# Substitutions in a nanobody against an HMA domain-containing protein

The target was an HMA domain-containing protein from Candidatus Lambdaproteobacteria.

Target sequence: MKNATLKVEKMKCGGCTSKVEGIAKEFGLAEAKASFETGLLELGFEGDPDLNQLAQKITQAGYPAQLG

Starting nanobody, numbered sequentially along the chain: EVQLVESGGGLVQPGGSLRLSCTTSTSLSRIAIVGWYRQAPGKQRELVASITKLGYTRYADSMKGRFTISRDNARNTVFLEMNNLTTEDTAVYYCNAFIVVRPGRGLDYWGQGTQVTVSS

Predicted complex (target, then binder):
Amino acid sequence: MKNATLKVEKMKCGGCTSKVEGIAKEFGLAEAKASFETGLLELGFEGDPDLNQLAQKITQAGYPAQLG
Amino acid sequence: EVQLVESGGGLVQPGGSLRLSCTTSTSLSRIAIVGWYRQAPGKQRELVASITKLGYTRYADSMKGRFTISRDNARNTVFLEMNNLTTEDTAVYYCNAFIVVRPGRGLDYWGQGTQVTVSS
Repeated sequence: MKNATLKVEKMKCGGCTSKVEGIAKEFGLAEAKASFETGLLELGFEGDPDLNQLAQKITQAGYPAQLG
Repeated sequence: EVQLVESGGGLVQPGGSLRLSCTTSTSLSRIAIVGWYRQAPGKQRELVASITKLGYTRYADSMKGRFTISRDNARNTVFLEMNNLTTEDTAVYYCNAFIVVRPGRGLDYWGQGTQVTVSS
């Protein structure tokens, strides 16, 4: 299993982290864990997913995101 | 190929309401995110509202409290209820569907748009 991290701004609570994690899982990643305390989204996956596209969709949801 | 058909646009007076519909050619259960965007002449297309497959919603700050996005899975339709409209809401409104076509890869599909005009 491969891993990656996104920096995600504006997560303020558990509702925000659940929304961000949900987007990543709907995108097809095996694991996604977000923390509003650190501002990080930790990802687990196989293959070669388009993480830039994922970051764009998380940003469009209101949480500016970029590859770390 | 996924097709999106917007309807419900038209002319309305300031303070009025409209309900836009976006009917999809595929099940809403296959669509990760459905969004409403708008573009006024000379401006960039901007997000109005979105709703995920799980029901999480997002509204642009200027629309919050006036607009409501919802979905009807049985009819493959997403709605945008627009209330207290002002002339600044005049734009072409587009439906967008983001579909994950394989793990880690998605595609955006766009409708042709429906005109909303707010004028006295």

Every structure and outcome here reflects a computational prediction of the interface, not a laboratory measurement.

## Arginine 58 to tyrosine

In the nanobody's CDR2, Arg58 lay against the target's Ala61 and Gly62. With tyrosine there, predicted affinity increased sharply, and the variant became the working design. Tyr58 kept those contacts, and the binder's Leu47 reached target Gln60. A neutral ring may suit this uncharged patch better, although the contacts hardly explain so large a gain.

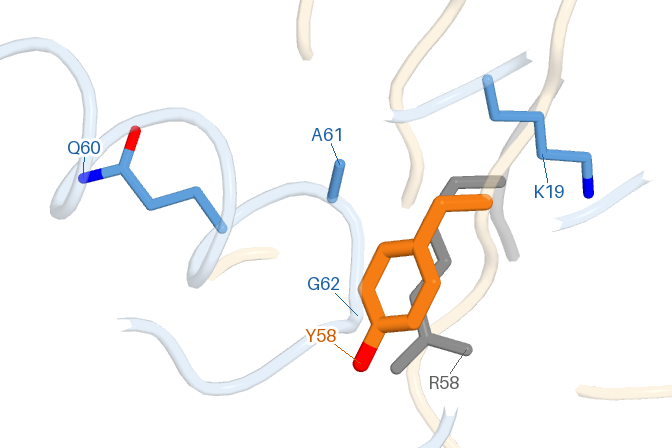
Arginine 58 to tyrosine near target Lys19, Gln60, Ala61 and Gly62, with the old side chain gray, the new one orange and target residues blue. Throughout, dashed lines are the polar contacts of just the one model drawn; the text counts only contacts that most of the models share.

## Glycine 104 to alanine

Gly104 in CDR3 hydrogen-bonded, backbone to backbone, with the target's Phe27 and Asp50. The alanine variant ranked far lower and could not be placed reliably on the target. This close approach probably requires glycine's small size or backbone freedom.

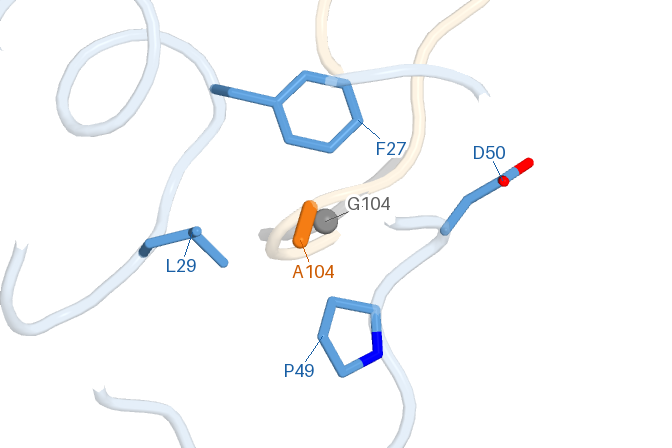
Glycine 104 to alanine beside target Phe27, Leu29, Pro49 and Asp50.

## Tyrosine 56 to phenylalanine

Tyr56 in CDR2 rested on target Lys19. Phenylalanine left the ranking essentially unchanged and was not retained. Its ring met both Ser18 and Lys19, suggesting that the hydroxyl was dispensable.

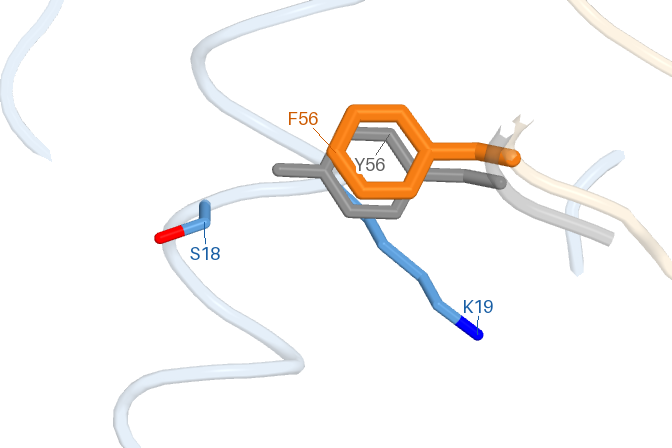
Tyrosine 56 to phenylalanine beside target Ser18 and Lys19.

## Leucine 107 to lysine

Leu107 in CDR3 had no consistent contact with the target. The lysine variant performed about equally in silico and was set aside. Lys107 only grazed target Gln53, and the binder's Pro103 lost contact with target Gly28. Position 107 appeared peripheral to the interface.

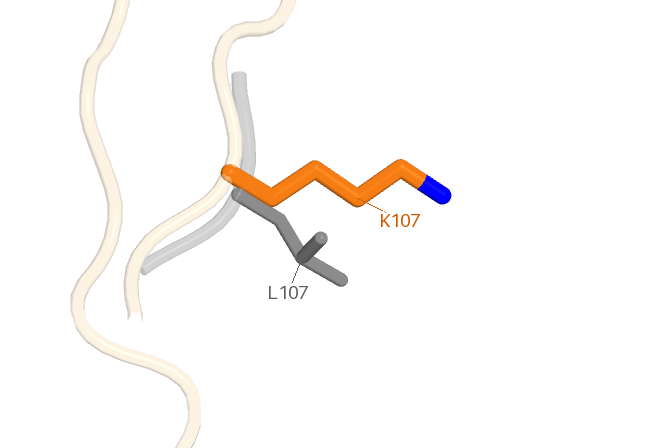
Leucine 107 to lysine, with no target residue close enough to draw.

## Leucine 54 to methionine and tyrosine 56 to phenylalanine

Leu54 in CDR2 made no lasting target contact, while Tyr56 lay on target Lys19. The double variant came out level in the prediction, so the working design stood. Met54 likewise stayed unengaged, Phe56 added target Ser18, and the binder's Ile33 lost target Lys57.

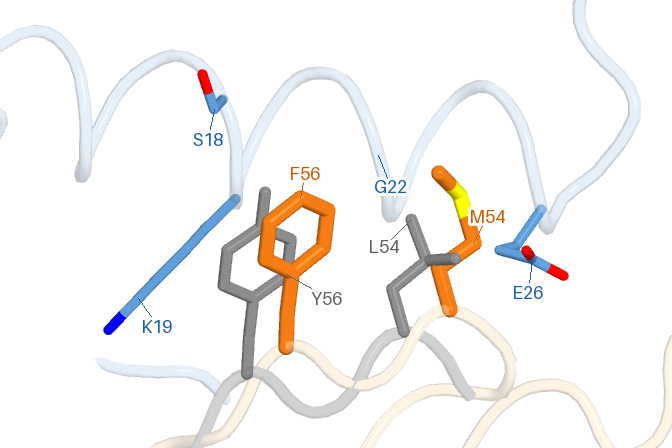
Leucine 54 to methionine and tyrosine 56 to phenylalanine near target Ser18, Lys19, Gly22 and Glu26.

## Tyrosine 56 to phenylalanine and leucine 107 to lysine

This variant replaced both Tyr56, the partner of target Lys19, and the unengaged Leu107. Predicted affinity held steady, and neither substitution was kept. Phe56 again met target Ser18 and Lys19, and Lys107 brushed target Gln53, much as each had done alone.

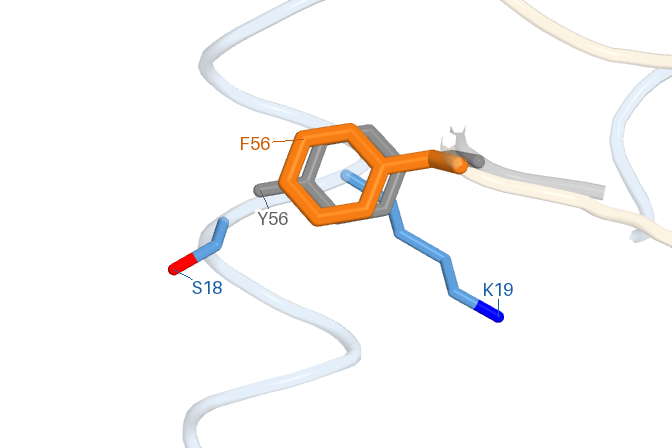
Tyrosine 56 to phenylalanine against target Ser18 and Lys19.

## Proline 103 to glycine and arginine 105 to lysine

In CDR3, Pro103 sat against target Gly28, while Arg105 lightly touched target Phe27, Asp50 and Gln53. The variant underperformed badly in silico, with no dependable binding arrangement. Losing proline may have loosened the loop, but the effects of the two substitutions could not be separated.

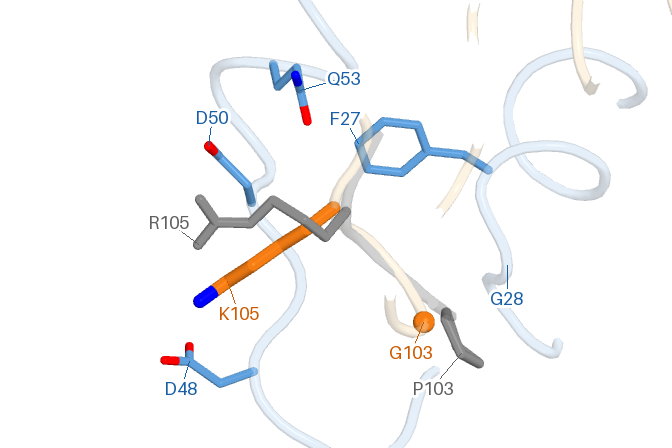
Proline 103 to glycine and arginine 105 to lysine near target Phe27, Gly28, Asp48, Asp50 and Gln53.

## Phenylalanine 98 to serine and glycine 106 to glutamate

Phe98 in CDR3 nestled against the target's Phe27, Gln53 and Lys57, and Gly106 made a backbone hydrogen bond to that Gln53. The pair came out far behind in the prediction. Ser98 only skimmed Lys57, whereas Glu106 kept the hydrogen bond, touched Phe27 and formed a salt bridge with Lys57. The binder's Ile33, Ser50 and Asn96 engaged target Gln60, but its Val100 lost Phe27. The new contacts perhaps could not replace lost hydrophobic packing, though either substitution could have been responsible.

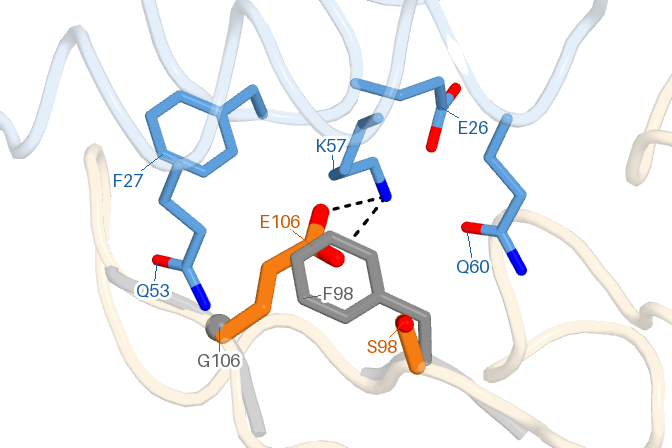
Phenylalanine 98 to serine and glycine 106 to glutamate near target Glu26, Phe27, Gln53, Lys57 and Gln60.

## Tyrosine 56 to lysine and phenylalanine 98 to leucine

Tyr56 contacted target Lys19, and Phe98 contacted target Phe27, Gln53 and Lys57. Predicted affinity decreased steeply, and the nanobody's placement became uncertain. Removing an aromatic ring from each loop, while putting a positive charge near Lys19, may have weakened both regions.

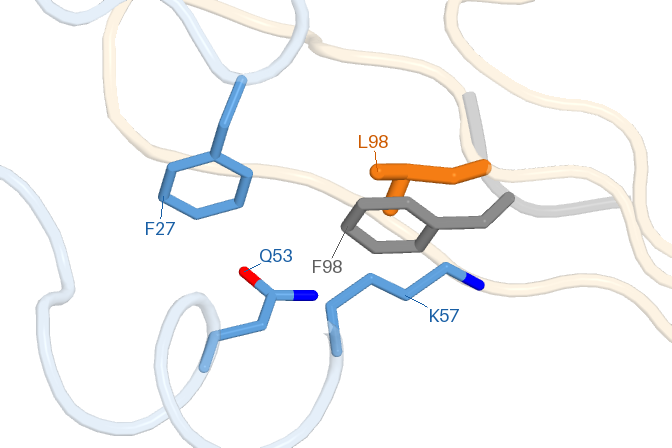
Phenylalanine 98 to leucine beside target Phe27, Gln53 and Lys57.

## Serine 50 to methionine

Ser50 in CDR2 made only glancing contact with target Gln60. Methionine outperformed it in silico and joined Tyr58 in the working design. Met50 lay against target Gln60 and Ala61, plausibly filling space that serine left empty. The binder's Leu54 gained a backbone hydrogen bond to target Glu26, and Tyr58 settled against target Lys19, hydrogen-bonding to its backbone. In exchange, the binder's Ile33, Leu47 and Tyr58 lost target Lys57, Gln60 and Gly62, respectively.

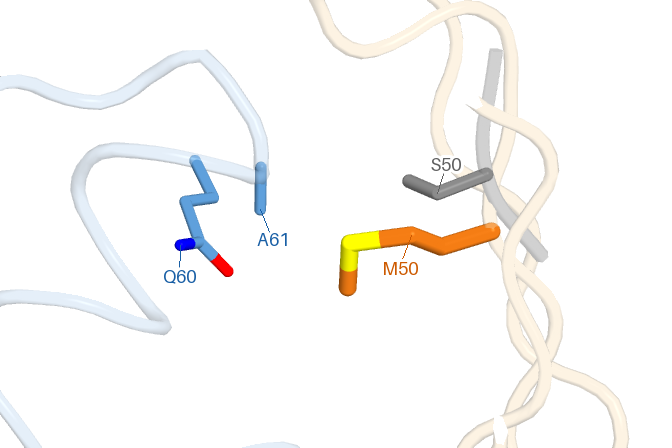
Serine 50 to methionine beside target Gln60 and Ala61.

## Valine 100 to tyrosine

Val100 in CDR3 leaned on target Phe27. Tyrosine ranked much lower, even though it contacted target Glu26 and Phe27 and hydrogen-bonded to their backbones. The binder's Ile33 regained target Lys57, but its Lys53, Tyr56 and Pro103 lost packing against target Glu26, Ser18 and Gly28, respectively. The bulky ring probably disturbed the surrounding fit.

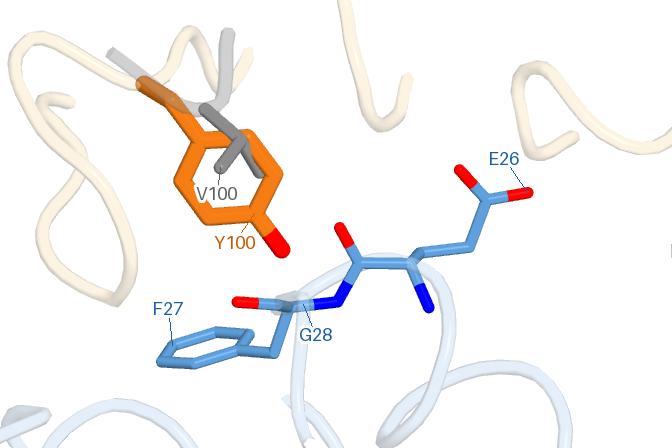
Valine 100 to tyrosine beside target Glu26, Phe27 and Gly28.

## Leucine 54 to methionine and tyrosine 56 to phenylalanine, with Met50

Leu54 now made a backbone hydrogen bond to target Glu26, and Tyr56 touched target Ser18 and Lys19. This time the pair came out ahead in the prediction, and both substitutions were carried forward. Met54 preserved the bond, while Phe56 extended its contact to target Gly22. Met50 may have reseated CDR2 so that the pair fitted better, but neither member could be credited alone.

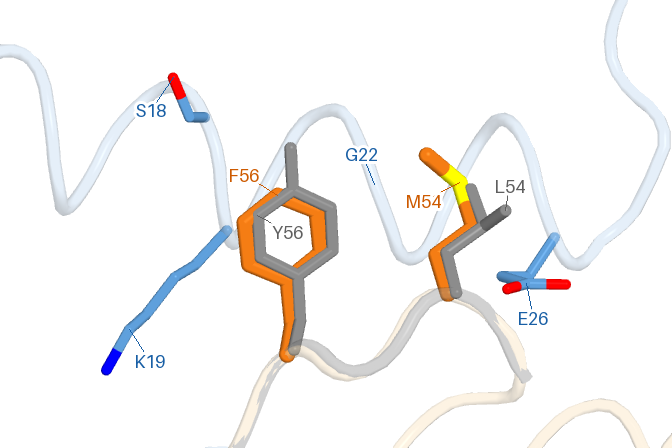
Leucine 54 to methionine and tyrosine 56 to phenylalanine beside target Ser18, Lys19, Gly22 and Glu26.

## Valine 100 to tryptophan

Val100 still rested on target Phe27. Tryptophan caused a large decrease in predicted affinity and yielded no trustworthy model of the complex. Together with the tyrosine variant, this suggested too little room for a large aromatic side chain.

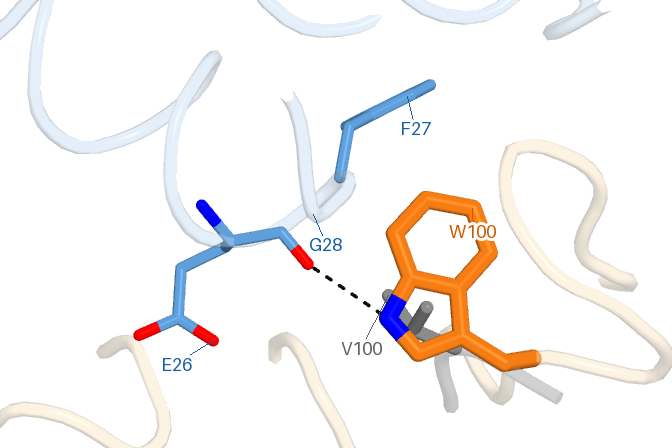
Valine 100 to tryptophan near target Glu26, Phe27 and Gly28.

## Methionine 50 to serine and leucine 107 to lysine

Met50 covered target Gln60 and Ala61, while Leu107 had no regular partner. The variant ranked far below the working design. Ser50 and Lys107 merely brushed target Gln60 and Gln53, respectively. The binder's Leu47 and Tyr58 recovered earlier contacts, but its Thr52 lost packing, and its Lys53 and Met54 their backbone hydrogen bonds, with target Glu26. Since Lys107 had previously been neutral, losing methionine was the likelier cause.

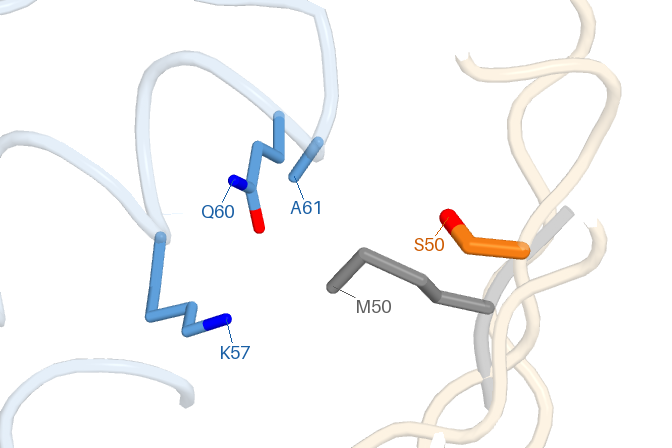
Methionine 50 to serine near target Lys57, Gln60 and Ala61.

## Isoleucine 33 to proline

Ile33 in CDR1 was only just in reach of target Ile23. With proline, the nanobody fell far behind in the prediction and had no well-defined position on the target. So light a contact does not explain the loss; proline may instead have distorted the binder's backbone.

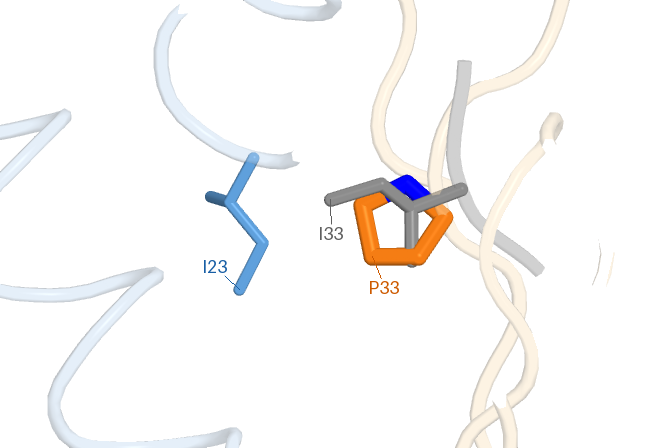
Isoleucine 33 to proline near target Ile23.

## Glycine 106 to leucine

The backbone of Gly106 hydrogen-bonded to target Gln53. Leucine underperformed severely in silico, leaving the binding mode unresolved. A side chain here may crowd the interface or restrict the loop, which would also fit the earlier variant containing Glu106.

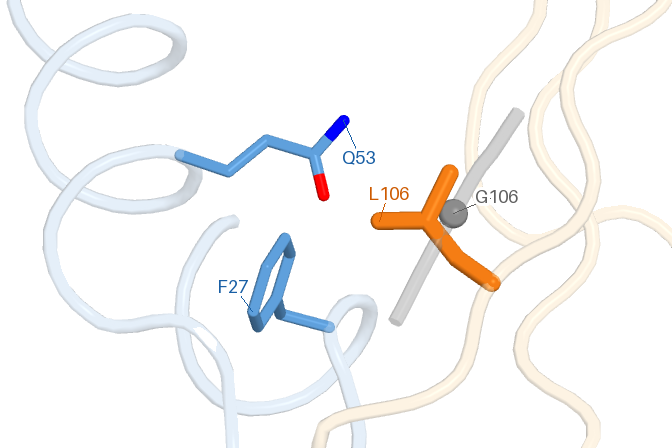
Glycine 106 to leucine beside target Phe27 and Gln53.

## Phenylalanine 56 to histidine and phenylalanine 98 to leucine

Phe56 spanned target Ser18, Lys19 and Gly22, and Phe98 met target Phe27, Gln53 and Lys57. The combination ranked lower. His56 touched its partners only faintly, and Leu98 lost Gln53. The binder's Ala32, Tyr37 and Arg105 found new contacts, but its Met50 lost target Gln60 and its Pro103 lost target Gly28. Either smaller side chain may have loosened the fit.

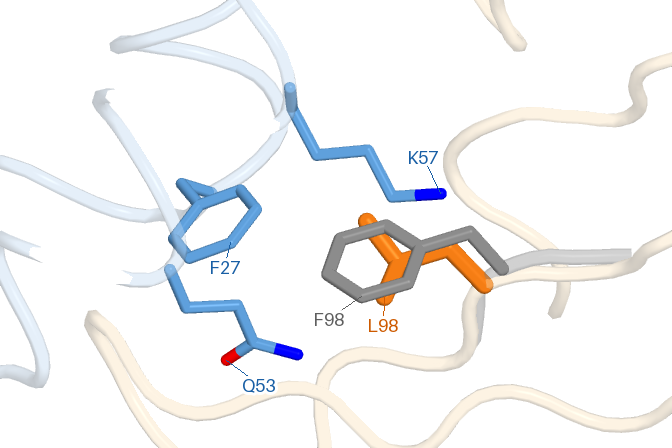
Phenylalanine 98 to leucine near target Phe27, Gln53 and Lys57.

## Phenylalanine 56 to arginine

Phe56 lay across target Ser18, Lys19 and Gly22. Predicted affinity decreased with arginine, so phenylalanine stayed. Arg56 retained only Lys19, and the binder's Lys53 lost its backbone hydrogen bond to target Glu26. A flexible, positively charged side chain probably suited this lysine-bearing helix less well than a neutral ring.

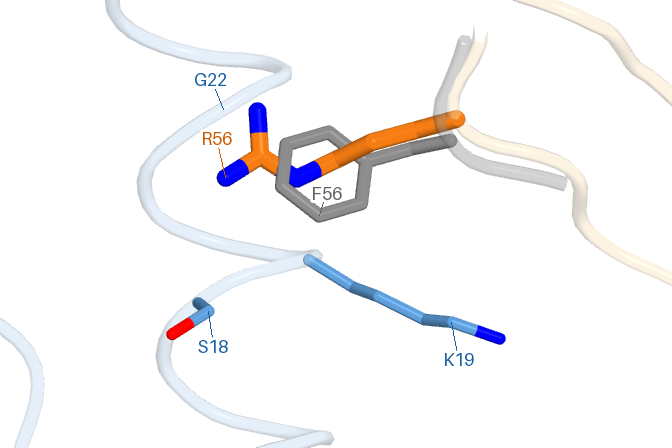
Phenylalanine 56 to arginine beside target Ser18, Lys19 and Gly22.

## The final design

The best design carried four substitutions, all in CDR2: serine 50 to methionine, leucine 54 to methionine, tyrosine 56 to phenylalanine and arginine 58 to tyrosine. It ranked far higher than the starting nanobody, and its interface was predicted with confidence.

Final sequence: EVQLVESGGGLVQPGGSLRLSCTTSTSLSRIAIVGWYRQAPGKQRELVAMITKMGFTYYADSMKGRFTISRDNARNTVFLEMNNLTTEDTAVYYCNAFIVVRPGRGLDYWGQGTQVTVSS

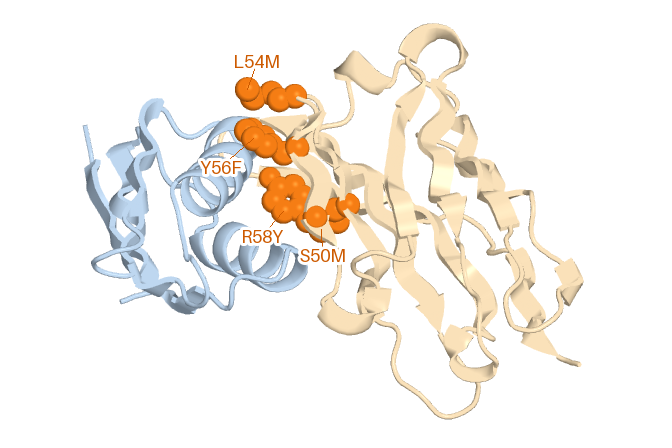
The final complex, with the target pale blue, the binder pale orange and side chains that differ from the start as orange spheres.

## What the predictions favored for this target

In CDR2, the predictions favored neutral side chains that covered the target's helices. Tyr58 lay among target Lys19, Ile23, Ala61 and Tyr63, and Met50 covered Gln60 and Ala61. Phe56, adopted together with Met54, lay along target Ser18, Lys19 and Gly22. Binder residues 52 to 54 gripped target Glu26, with Lys53 supplying a salt bridge.

In CDR3, they favored the original residues: aromatic Phe98 and compact Val100 against target Phe27, Pro103 against target Gly28, and glycines at 104 and 106 for close backbone hydrogen bonds. The binder's Arg105, Asp108 and framework Asp61 formed modelled salt bridges with target Asp50, Lys57 and Lys10, respectively, though none was tested in isolation.

The predictions argued against large rings at binder position 100, side chains at 104 or 106, proline at 33 and positive charge at 56 or 58. Every variant lacking Phe98 also ranked lower, although each carried a second substitution. New hydrogen bonds and salt bridges did not rescue variants that lost existing packing.